# Designing an antibody Fv against an ArsR family regulator

The target, an ArsR family transcriptional regulator from Hyphomonadaceae: MNDEIASSAFAALGHPNRIRVLRMLVRAGPDGLTVTSLRERLGVPATTFAHHLKALAEAKLVIQDKRGRELYSTANYPLIRDLASFLMVECCVDSACPPQIMETEKNLS

The starting design, numbered sequentially along each chain: VH: EVKLEESGGGLVQPGGSMKLSCAASGFTISDHHMNWVRQSPEKGLEWVAEIDKDGKPDAIYYAESVKERFTILRDDSKSSVYLQMNSLRAEDTGIYYCSRMLEVDETFYRFVMDVWGAGTTVTVSS VL: DIQMTQSPTSLSASVGETVTITCRTSENIDDRLTWYQQKQGKSPQVLVYNADNLMDGVPSRFSGSGSGTQYSLKINSLQPEDFGTYYCQHDYSTSITFGGGTKLEIK

In silico complex, binder last:
């Protein structure tokens, strides 16, 4: 994970509706949700939804899978975990790190 | 010239079996999901079955009225789609069309049946 | 399966008139509605997809509208070639359902 990849992914999450979409998919698990179900749950206009979904897919936070006439979206769990760990890697290496901060880094890796 | 041509219809007794064929020409059938739709005076148009372009088993769909009696099949090397119909009933009587699915909306992944054959008639009667 | 109710079942109109055909669904289908035209002795042809998008080559006198559970096809200034049967269709989820059809006869 480098700064450019992480920056691109976090920029895609810089909107409340994109966070909501990703959170819905994280909660749905590896089977994912259809594009129709996602839009219905988010409750925004079609053009707005299309923009948000495209931004998440381009940042690879969402993976899309075609199953017959249905399009399923799933969370990219490896990337999400790597982003969380990226923020906490080398926690406090230039100083003394409290135990509770060290435990947080281990739980995110 | 994009074309679908159905064949194999005819008269069959209740409880009998029949296999319909659909020959595609003028396009690459492996790029498309394919359907069977039937038509009768009593029911109008009634979707029967759909088969995925990639041949994934979980993307083959049937109407409840034909489930476990009918099997949709494809042979892309012969540019053909088939409908195996078993345990036929009087209510299966009608004109059977083969149709091609065309993707019309990439964002929402929507499809229409844009090319249909002329149909083949199946009559289930004693 | 989601029920589709199409009305009227049949309709007579003169060339130059405007007609509207309606399709109602038992559940919200999120604009996944297609209109087909079937001329006597021929197979169906697509007119409108996603409730209101005209297929290429379809005359602009055809238009679709509606959302949720109620949809309409409008034909302005009827022409002799417009007679035939019209069907609505949804593909919400894995099932596909057609309306009962509307036979349009030109006087």
């Amino acid at each position: 994970m480098n700064d450019e990849i992480a920056s691109s992914a976090f920029a895609a999450l810089g909107h409340p509706n994109r966070i909501r979409v990703l959170r819905m998919l994280v909660r749905a698990g590896p089977d994912g949700l259809t594009v129709t179900s996602l839009r219905e749950r988010l409750g925004v206009p079609a053009t707005t939804f299309a923009h948000h979904l495209k931004a998440l897919a381009e940042a690879k936070l969402v993976i899309q899978d075609k199953r017959g006439r249905e399009l399923y979206s799933t969370a990219n769990y490896p990337l999400i975990r790597d982003l969380a760990s990226f923020l906490m890697v080398e926690c406090c290496v230039d100083s003394a790190c409290p135990p509770q901060i060290m435990e947080t880094e281990k739980n995110l890796s | 010239e994009v074309k679908l041509e159905e064949s194999g219809g005819g008269l069959v007794q209740p409880g009998g079996s029949m296999k319909l064929s659909c020959a595609a020409s003028g396009f690459t059938i492996s790029d498309h999901h394919m359907n069977w739709v039937r038509q009768s005076p009593e029911k109008g148009l009634e979707w029967v079955a759909e088969i995925d372009k990639d041949g994934k088993p979980d993307a083959i769909y049937y109407a409840e009225s034909v489930k476990e009696r009918f099997t949709i099949l494809r042979d892309d090397s012969k540019s053909s789609v088939y409908l195996q119909m078993n345990s036929l009933r009087a209510e299966d009587t009608g004109i059977y069309y083969c149709s091609r699915m065309l993707e019309v909306d990439e964002t929402f992944y929507r499809f229409v049946m844009d090319v249909w054959g002329a149909g083949t008639t199946v009559t289930v009667s004693s | 399966d989601i029920q589709m109710t199409q009305s009227p079942t049949s309709l007579s109109a003169s060339v130059g008139e405007t007609v509207t055909i309606t399709c109602r669904t038992s559940e919200n289908i999120d604009d996944r509605l297609t209109w087909y035209q079937q001329k006597q002795g021929k197979s169906p042809q697509v007119l409108v997809y996603n409730a209101d998008n005209l297929m290429d080559g379809v005359p602009s006198r055809f238009s679709g509208s509606g959302s949720g559970t109620q949809y309409s096809l409008k034909i302005n200034s009827l022409q002799p070639e417009d007679f035939g049967t019209y069907y609505c269709q949804h593909d919400y989820s894995t099932s596909i359902t057609f309306g009962g059809g509307t036979k349009l006869e030109i006087k």

All structures and binding outcomes here are computer predictions, not measurements.

## Design 1

Heavy-chain A59 grazes target R67 and G68, while light-chain D30 contacts target T36 and salt-bridges R39. What follows from heavy-chain A to I at position 59 and light-chain D to W at position 30?

Predicted binding is improved, and this becomes the running best. I59 rests against target G68 and W30 against R39 and E40. The added surface contact may outweigh the lost salt bridge.

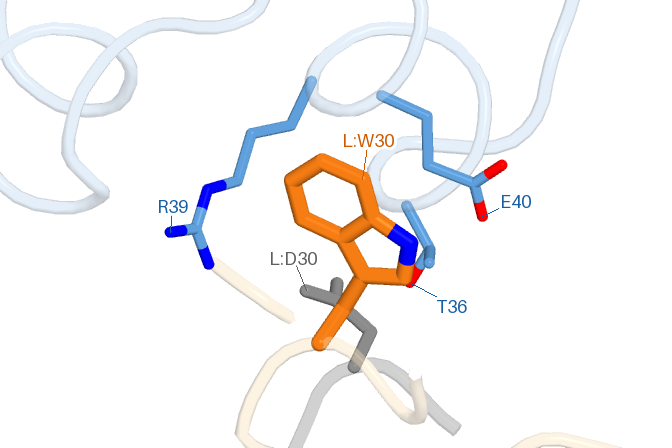
Light-chain D to W at position 30 beside target T36, R39 and E40, with old side chains gray, new ones orange and target residues blue. Throughout, dashed lines are the polar contacts of just the one model drawn; the text counts only contacts that most of the models share.

## Design 2

Heavy-chain Y109 lies along target K66 and R69 to L71, hydrogen-bonding to the G68 backbone; light-chain D31 salt-bridges target R39. How do heavy-chain Y to H at position 109 and light-chain D to T at position 31 fare?

The predicted effect is negative, so design 1 stays. H109 keeps the tyrosine's contacts, but neutral T31 gives up the salt bridge, a plausible cause.

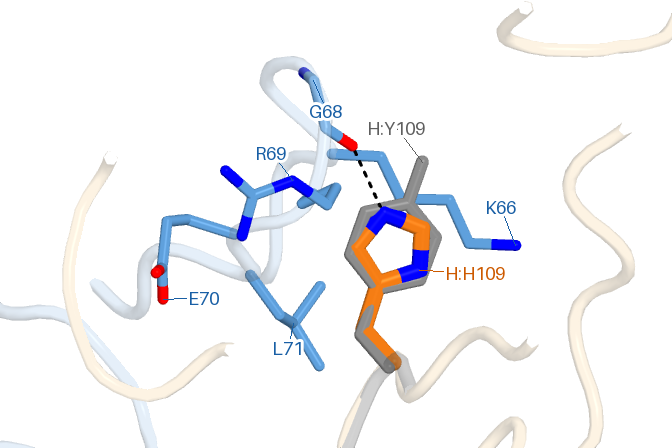
Heavy-chain Y to H at position 109, with target K66 and G68 to L71.

## Design 3

Heavy-chain F111 leans on target R69, which light-chain S93 only brushes. What happens with heavy-chain F to G at position 111 and light-chain S to R at position 93?

The pair is predicted to impair binding severely, and the complex cannot be modelled reliably. Losing a ring and adding positive charge near R69 could both hurt.

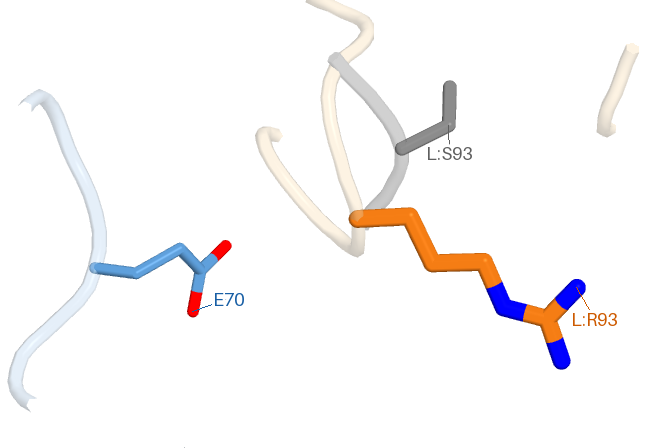
Light-chain S to R at position 93, with target E70.

## Design 4

Heavy-chain H33 skims target G68 and R69; heavy-chain F108 meets target V35, A46, F49 and A50. What comes of H to F at position 33 and F to L at position 108?

The predicted effect is positive, giving a new running best. F33 settles against target G68 and R69, L108 retains F49 and A50, and light-chain D91 gains a salt bridge to R69. Closer contact with the target's loop may help, though neither mutation is tested alone.

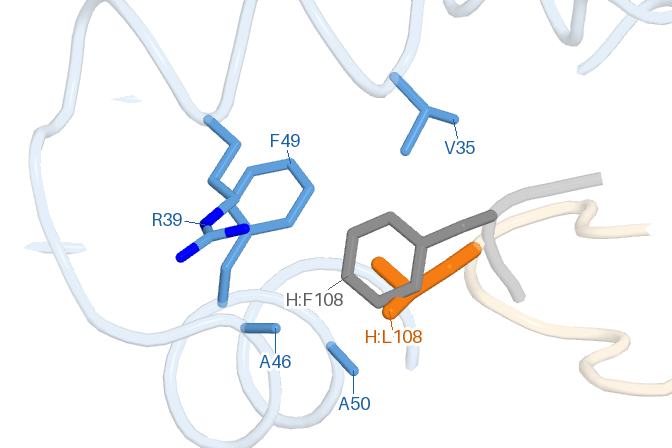
Heavy-chain F to L at position 108, with target V35, R39, A46, F49 and A50.

## Design 5

Light-chain D91 now pairs with target R69, which light-chain S93 hardly reaches. What do D to G at position 91 and S to N at position 93 do?

Predicted binding is reduced, leaving design 4 ahead. N93 makes backbone hydrogen bonds with target R69 and E70, but these apparently cannot make up for removing the acid.

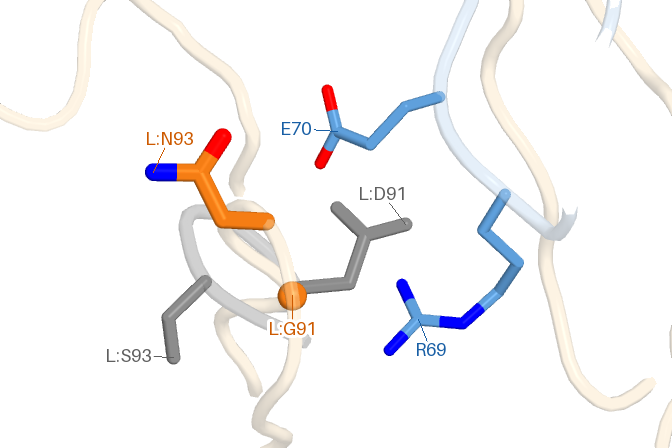
Light-chain D to G at position 91 and S to N at position 93, with target R69 and E70.

## Design 6

Heavy-chain F33 covers target G68 and R69; light-chain S95 grazes R69. What is the effect of heavy-chain F to Q at position 33 and light-chain S to Q at position 95?

Predicted binding is essentially unchanged, and design 4 stays. Q95 remains peripheral, while Q33 and heavy-chain D52 hydrogen-bond to the target's G68 backbone, perhaps offsetting the loss of the ring and of light-chain D91's salt bridge.

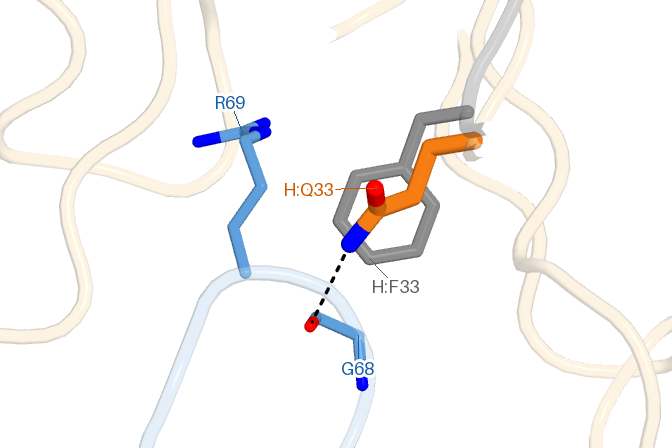
Heavy-chain F to Q at position 33, with target G68 and R69.

## Design 7

Heavy-chain D52 skims target G68. Light-chain R32 hydrogen-bonds to target T36 and salt-bridges E70, despite R69's like charge nearby. How do heavy-chain D to Y at position 52 and light-chain R to K at position 32 compare?

They are predicted to impair binding and are dropped. Y52 finds no lasting contact, and K32 holds target T36 but loses E70. Arginine's broader charged tip may span these partners better.

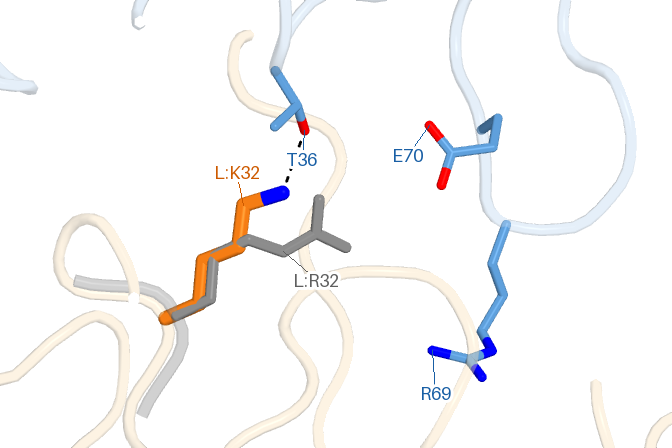
Light-chain R to K at position 32, with target T36, R69 and E70.

## Design 8

Light-chain W30 contacts target R39, E40 and G43; light-chain T94 makes a backbone hydrogen bond with target R69. What follows from W to D at position 30 and T to S at position 94?

Predicted binding is reduced, so neither is kept. S94 preserves the hydrogen bond. D30 regains the salt bridge to target R39 but leaves E40 and G43, suggesting that a broad ring suits this helix better.

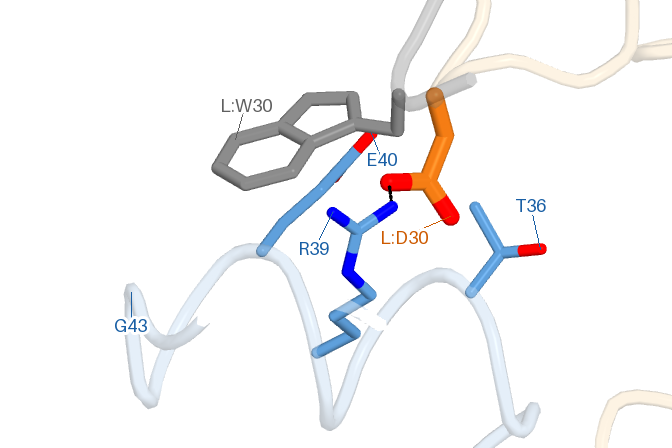
Light-chain W to D at position 30, with target T36, R39, E40 and G43.

## Design 9

Light-chain D31 and D91 salt-bridge target R39 and R69, respectively. What happens with D to S at position 31 and D to T at position 91?

The predicted effect is strongly negative, and design 4 stands. Both bridges disappear, though T91 makes a backbone hydrogen bond with R69, and light-chain Y92 loses target E40. Hydroxyls seem poor substitutes for acids facing these arginines.

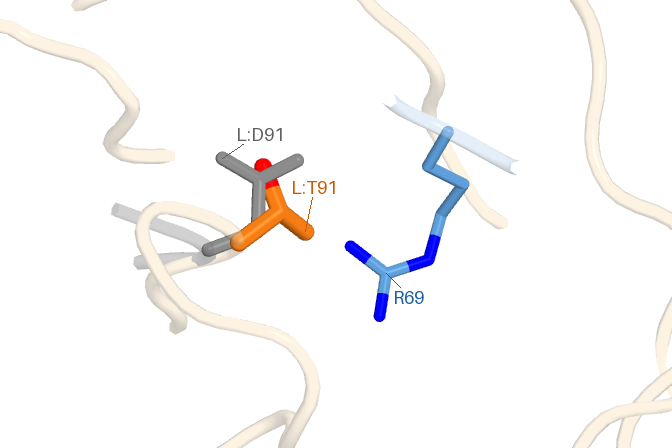
Light-chain D to T at position 91, with target R69.

## Design 10

Heavy-chain L108 sits against target F49 and A50; light-chain T94 bonds with target R69 through the backbone. How do heavy-chain L to I at position 108 and light-chain T to S at position 94 fare?

Predicted binding is sharply reduced, and both are discarded. S94 keeps its bond, but I108 loses target F49 and only brushes A46 and A50. Isoleucine branches nearer the backbone and may fit this helix poorly.

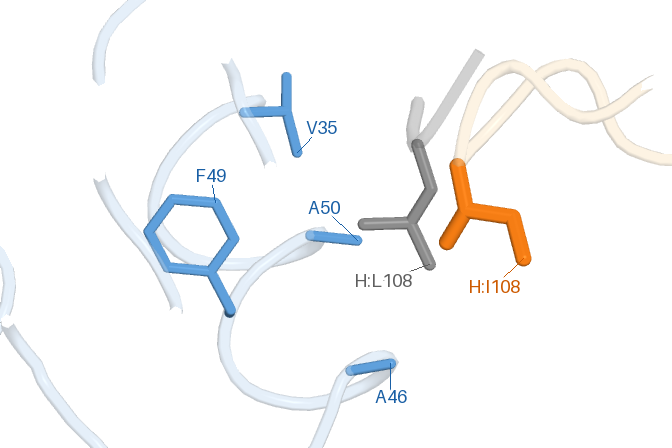
Heavy-chain L to I at position 108, with target V35, A46, F49 and A50.

## Design 11

Heavy-chain F33 contacts target G68 and R69, while light-chain R32 engages target T36 and E70. What comes of heavy-chain F to Q at position 33 and light-chain R to L at position 32?

This combination is predicted to impair binding greatly and is set aside. Q33 behaves as in design 6, where it was tolerated. That points to nonpolar L32, which cannot make the arginine's hydrogen bond or salt bridge.

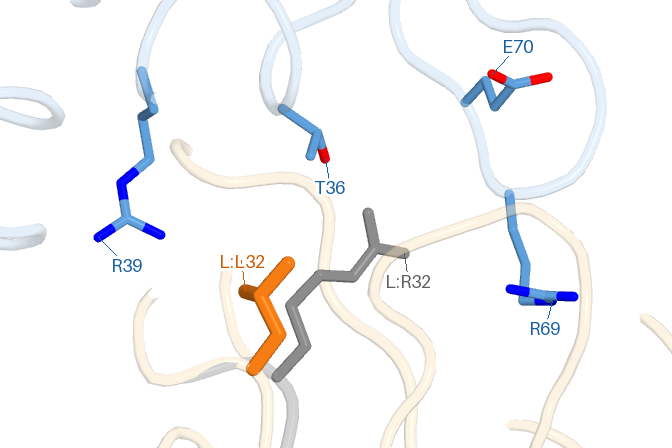
Light-chain R to L at position 32, with target T36, R39, R69 and E70.

## Design 12

Heavy-chain D52 grazes target G68, and heavy-chain T107 rests on target A50. What do D to L at position 52 and T to S at position 107 do?

The predicted effect is heavily negative, so design 4 remains. L52 gains contact with G68, but S107 scarcely reaches target A50 and K54, and light-chain D91 loses its salt bridge. Threonine's methyl may matter against the helix.

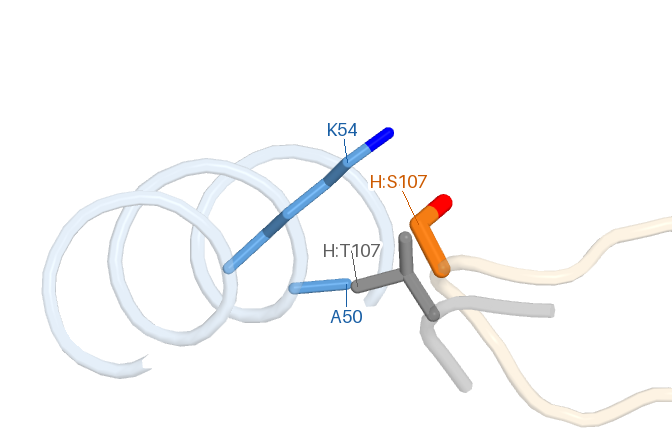
Heavy-chain T to S at position 107, with target A50 and K54.

## Design 13

Heavy-chain F33 and Y109 both contact the target's loop, Y109 hydrogen-bonding to the G68 backbone. What follows from F to D at position 33 and Y to W at position 109?

Predicted binding is greatly reduced, and neither is carried forward. D33 only skims target G68 and R69, while W109 keeps its other contacts but loses the hydrogen bond. A looser hold on the loop probably contributes.

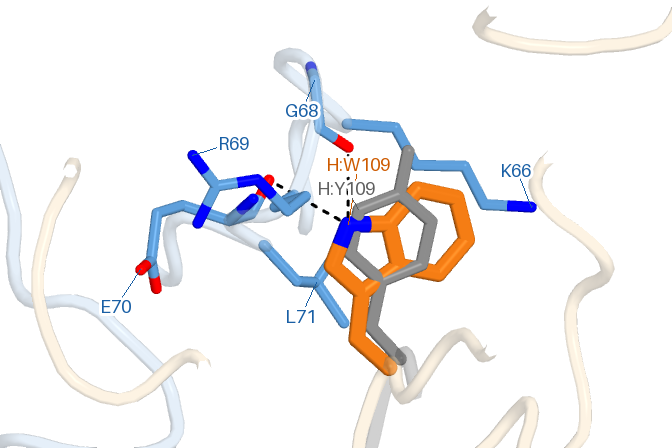
Heavy-chain Y to W at position 109, with target K66 and G68 to L71.

## Design 14

Heavy-chain I59 contacts target G68, and heavy-chain L108 meets target F49 and A50. How do I to S at position 59 and L to W at position 108 compare?

They are predicted to impair binding severely, leaving design 4 in place. S59 nearly loses G68, while W108 adds target V35, R39 and A46. Wider contact need not mean better fit, though the shortened position 59 could also be responsible.

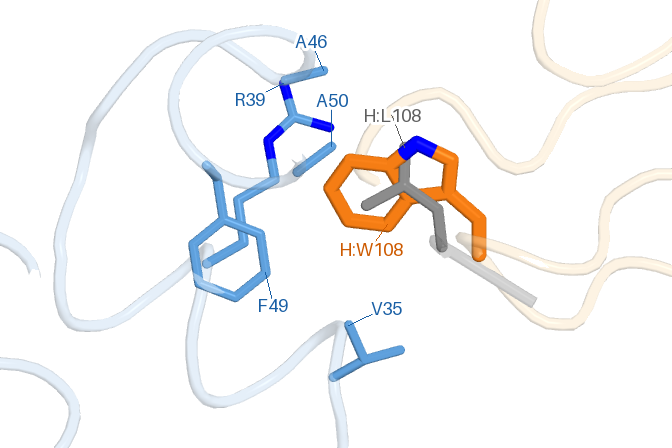
Heavy-chain L to W at position 108, with target V35, R39, A46, F49 and A50.

## Design 15

Heavy-chain T107 rests on target A50; light-chain S95 grazes target R69. What happens with heavy-chain T to I at position 107 and light-chain S to I at position 95?

Predicted binding is improved, making this the running best. I95 stays peripheral, while I107 contacts both target A50 and K54. Added nonpolar contact with that helix is the likelier explanation.

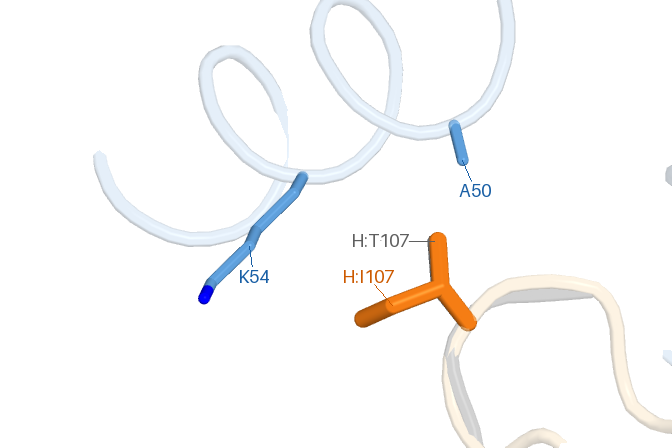
Heavy-chain T to I at position 107, with target A50 and K54.

## Design 16

Heavy-chain K53 sits near the like-charged target K66; heavy-chain R110 has no lasting target contact. What comes of K to P at position 53 and R to Y at position 110?

The predicted effect is negative, so design 15 stays. Neither new residue holds the target, and light-chain R32 loses its hydrogen bond to target T36. Direct contacts explain little here; proline may distort its loop.

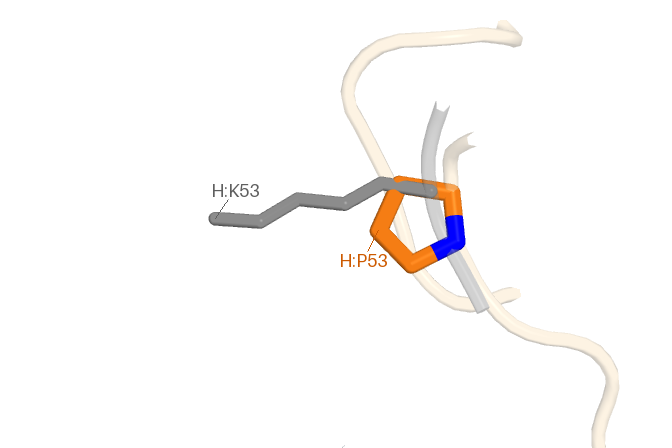
Heavy-chain K to P at position 53, with no target residue close enough to draw.

## What this target wants

Design 15 is best overall, with predicted binding far better than the start's. It carries the mutations of designs 1, 4 and 15: VH: EVKLEESGGGLVQPGGSMKLSCAASGFTISDHFMNWVRQSPEKGLEWVAEIDKDGKPDIIYYAESVKERFTILRDDSKSSVYLQMNSLRAEDTGIYYCSRMLEVDEILYRFVMDVWGAGTTVTVSS VL: DIQMTQSPTSLSASVGETVTITCRTSENIWDRLTWYQQKQGKSPQVLVYNADNLMDGVPSRFSGSGSGTQYSLKINSLQPEDFGTYYCQHDYSTIITFGGGTKLEIK

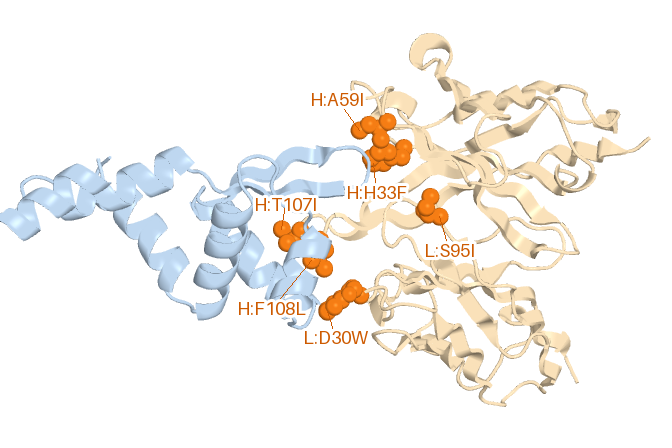
The final complex, with the target pale blue, the binder pale orange and changed side chains as orange spheres.

Mutations came in pairs, so individual preferences are inferred. Around the target's G68–R69 loop, the predictions favor acids at heavy-chain E50 and light-chain D91, rings at heavy-chain Y109 and F111, and nonpolar contact from heavy-chain I59 and F33, although glutamine appears tolerated at 33.

Along target T36 to E40, they favor light-chain W30 and Y92 for broad contact, D31 for opposite charge and R32 for hydrogen bonding. Against target F49, A50 and K54, they favor aliphatic heavy-chain I107 and L108.

They argue against neutralizing light-chain D31 or D91, replacing light-chain R32, shrinking heavy-chain 59, 107 or 111, and placing isoleucine or tryptophan at heavy-chain 108.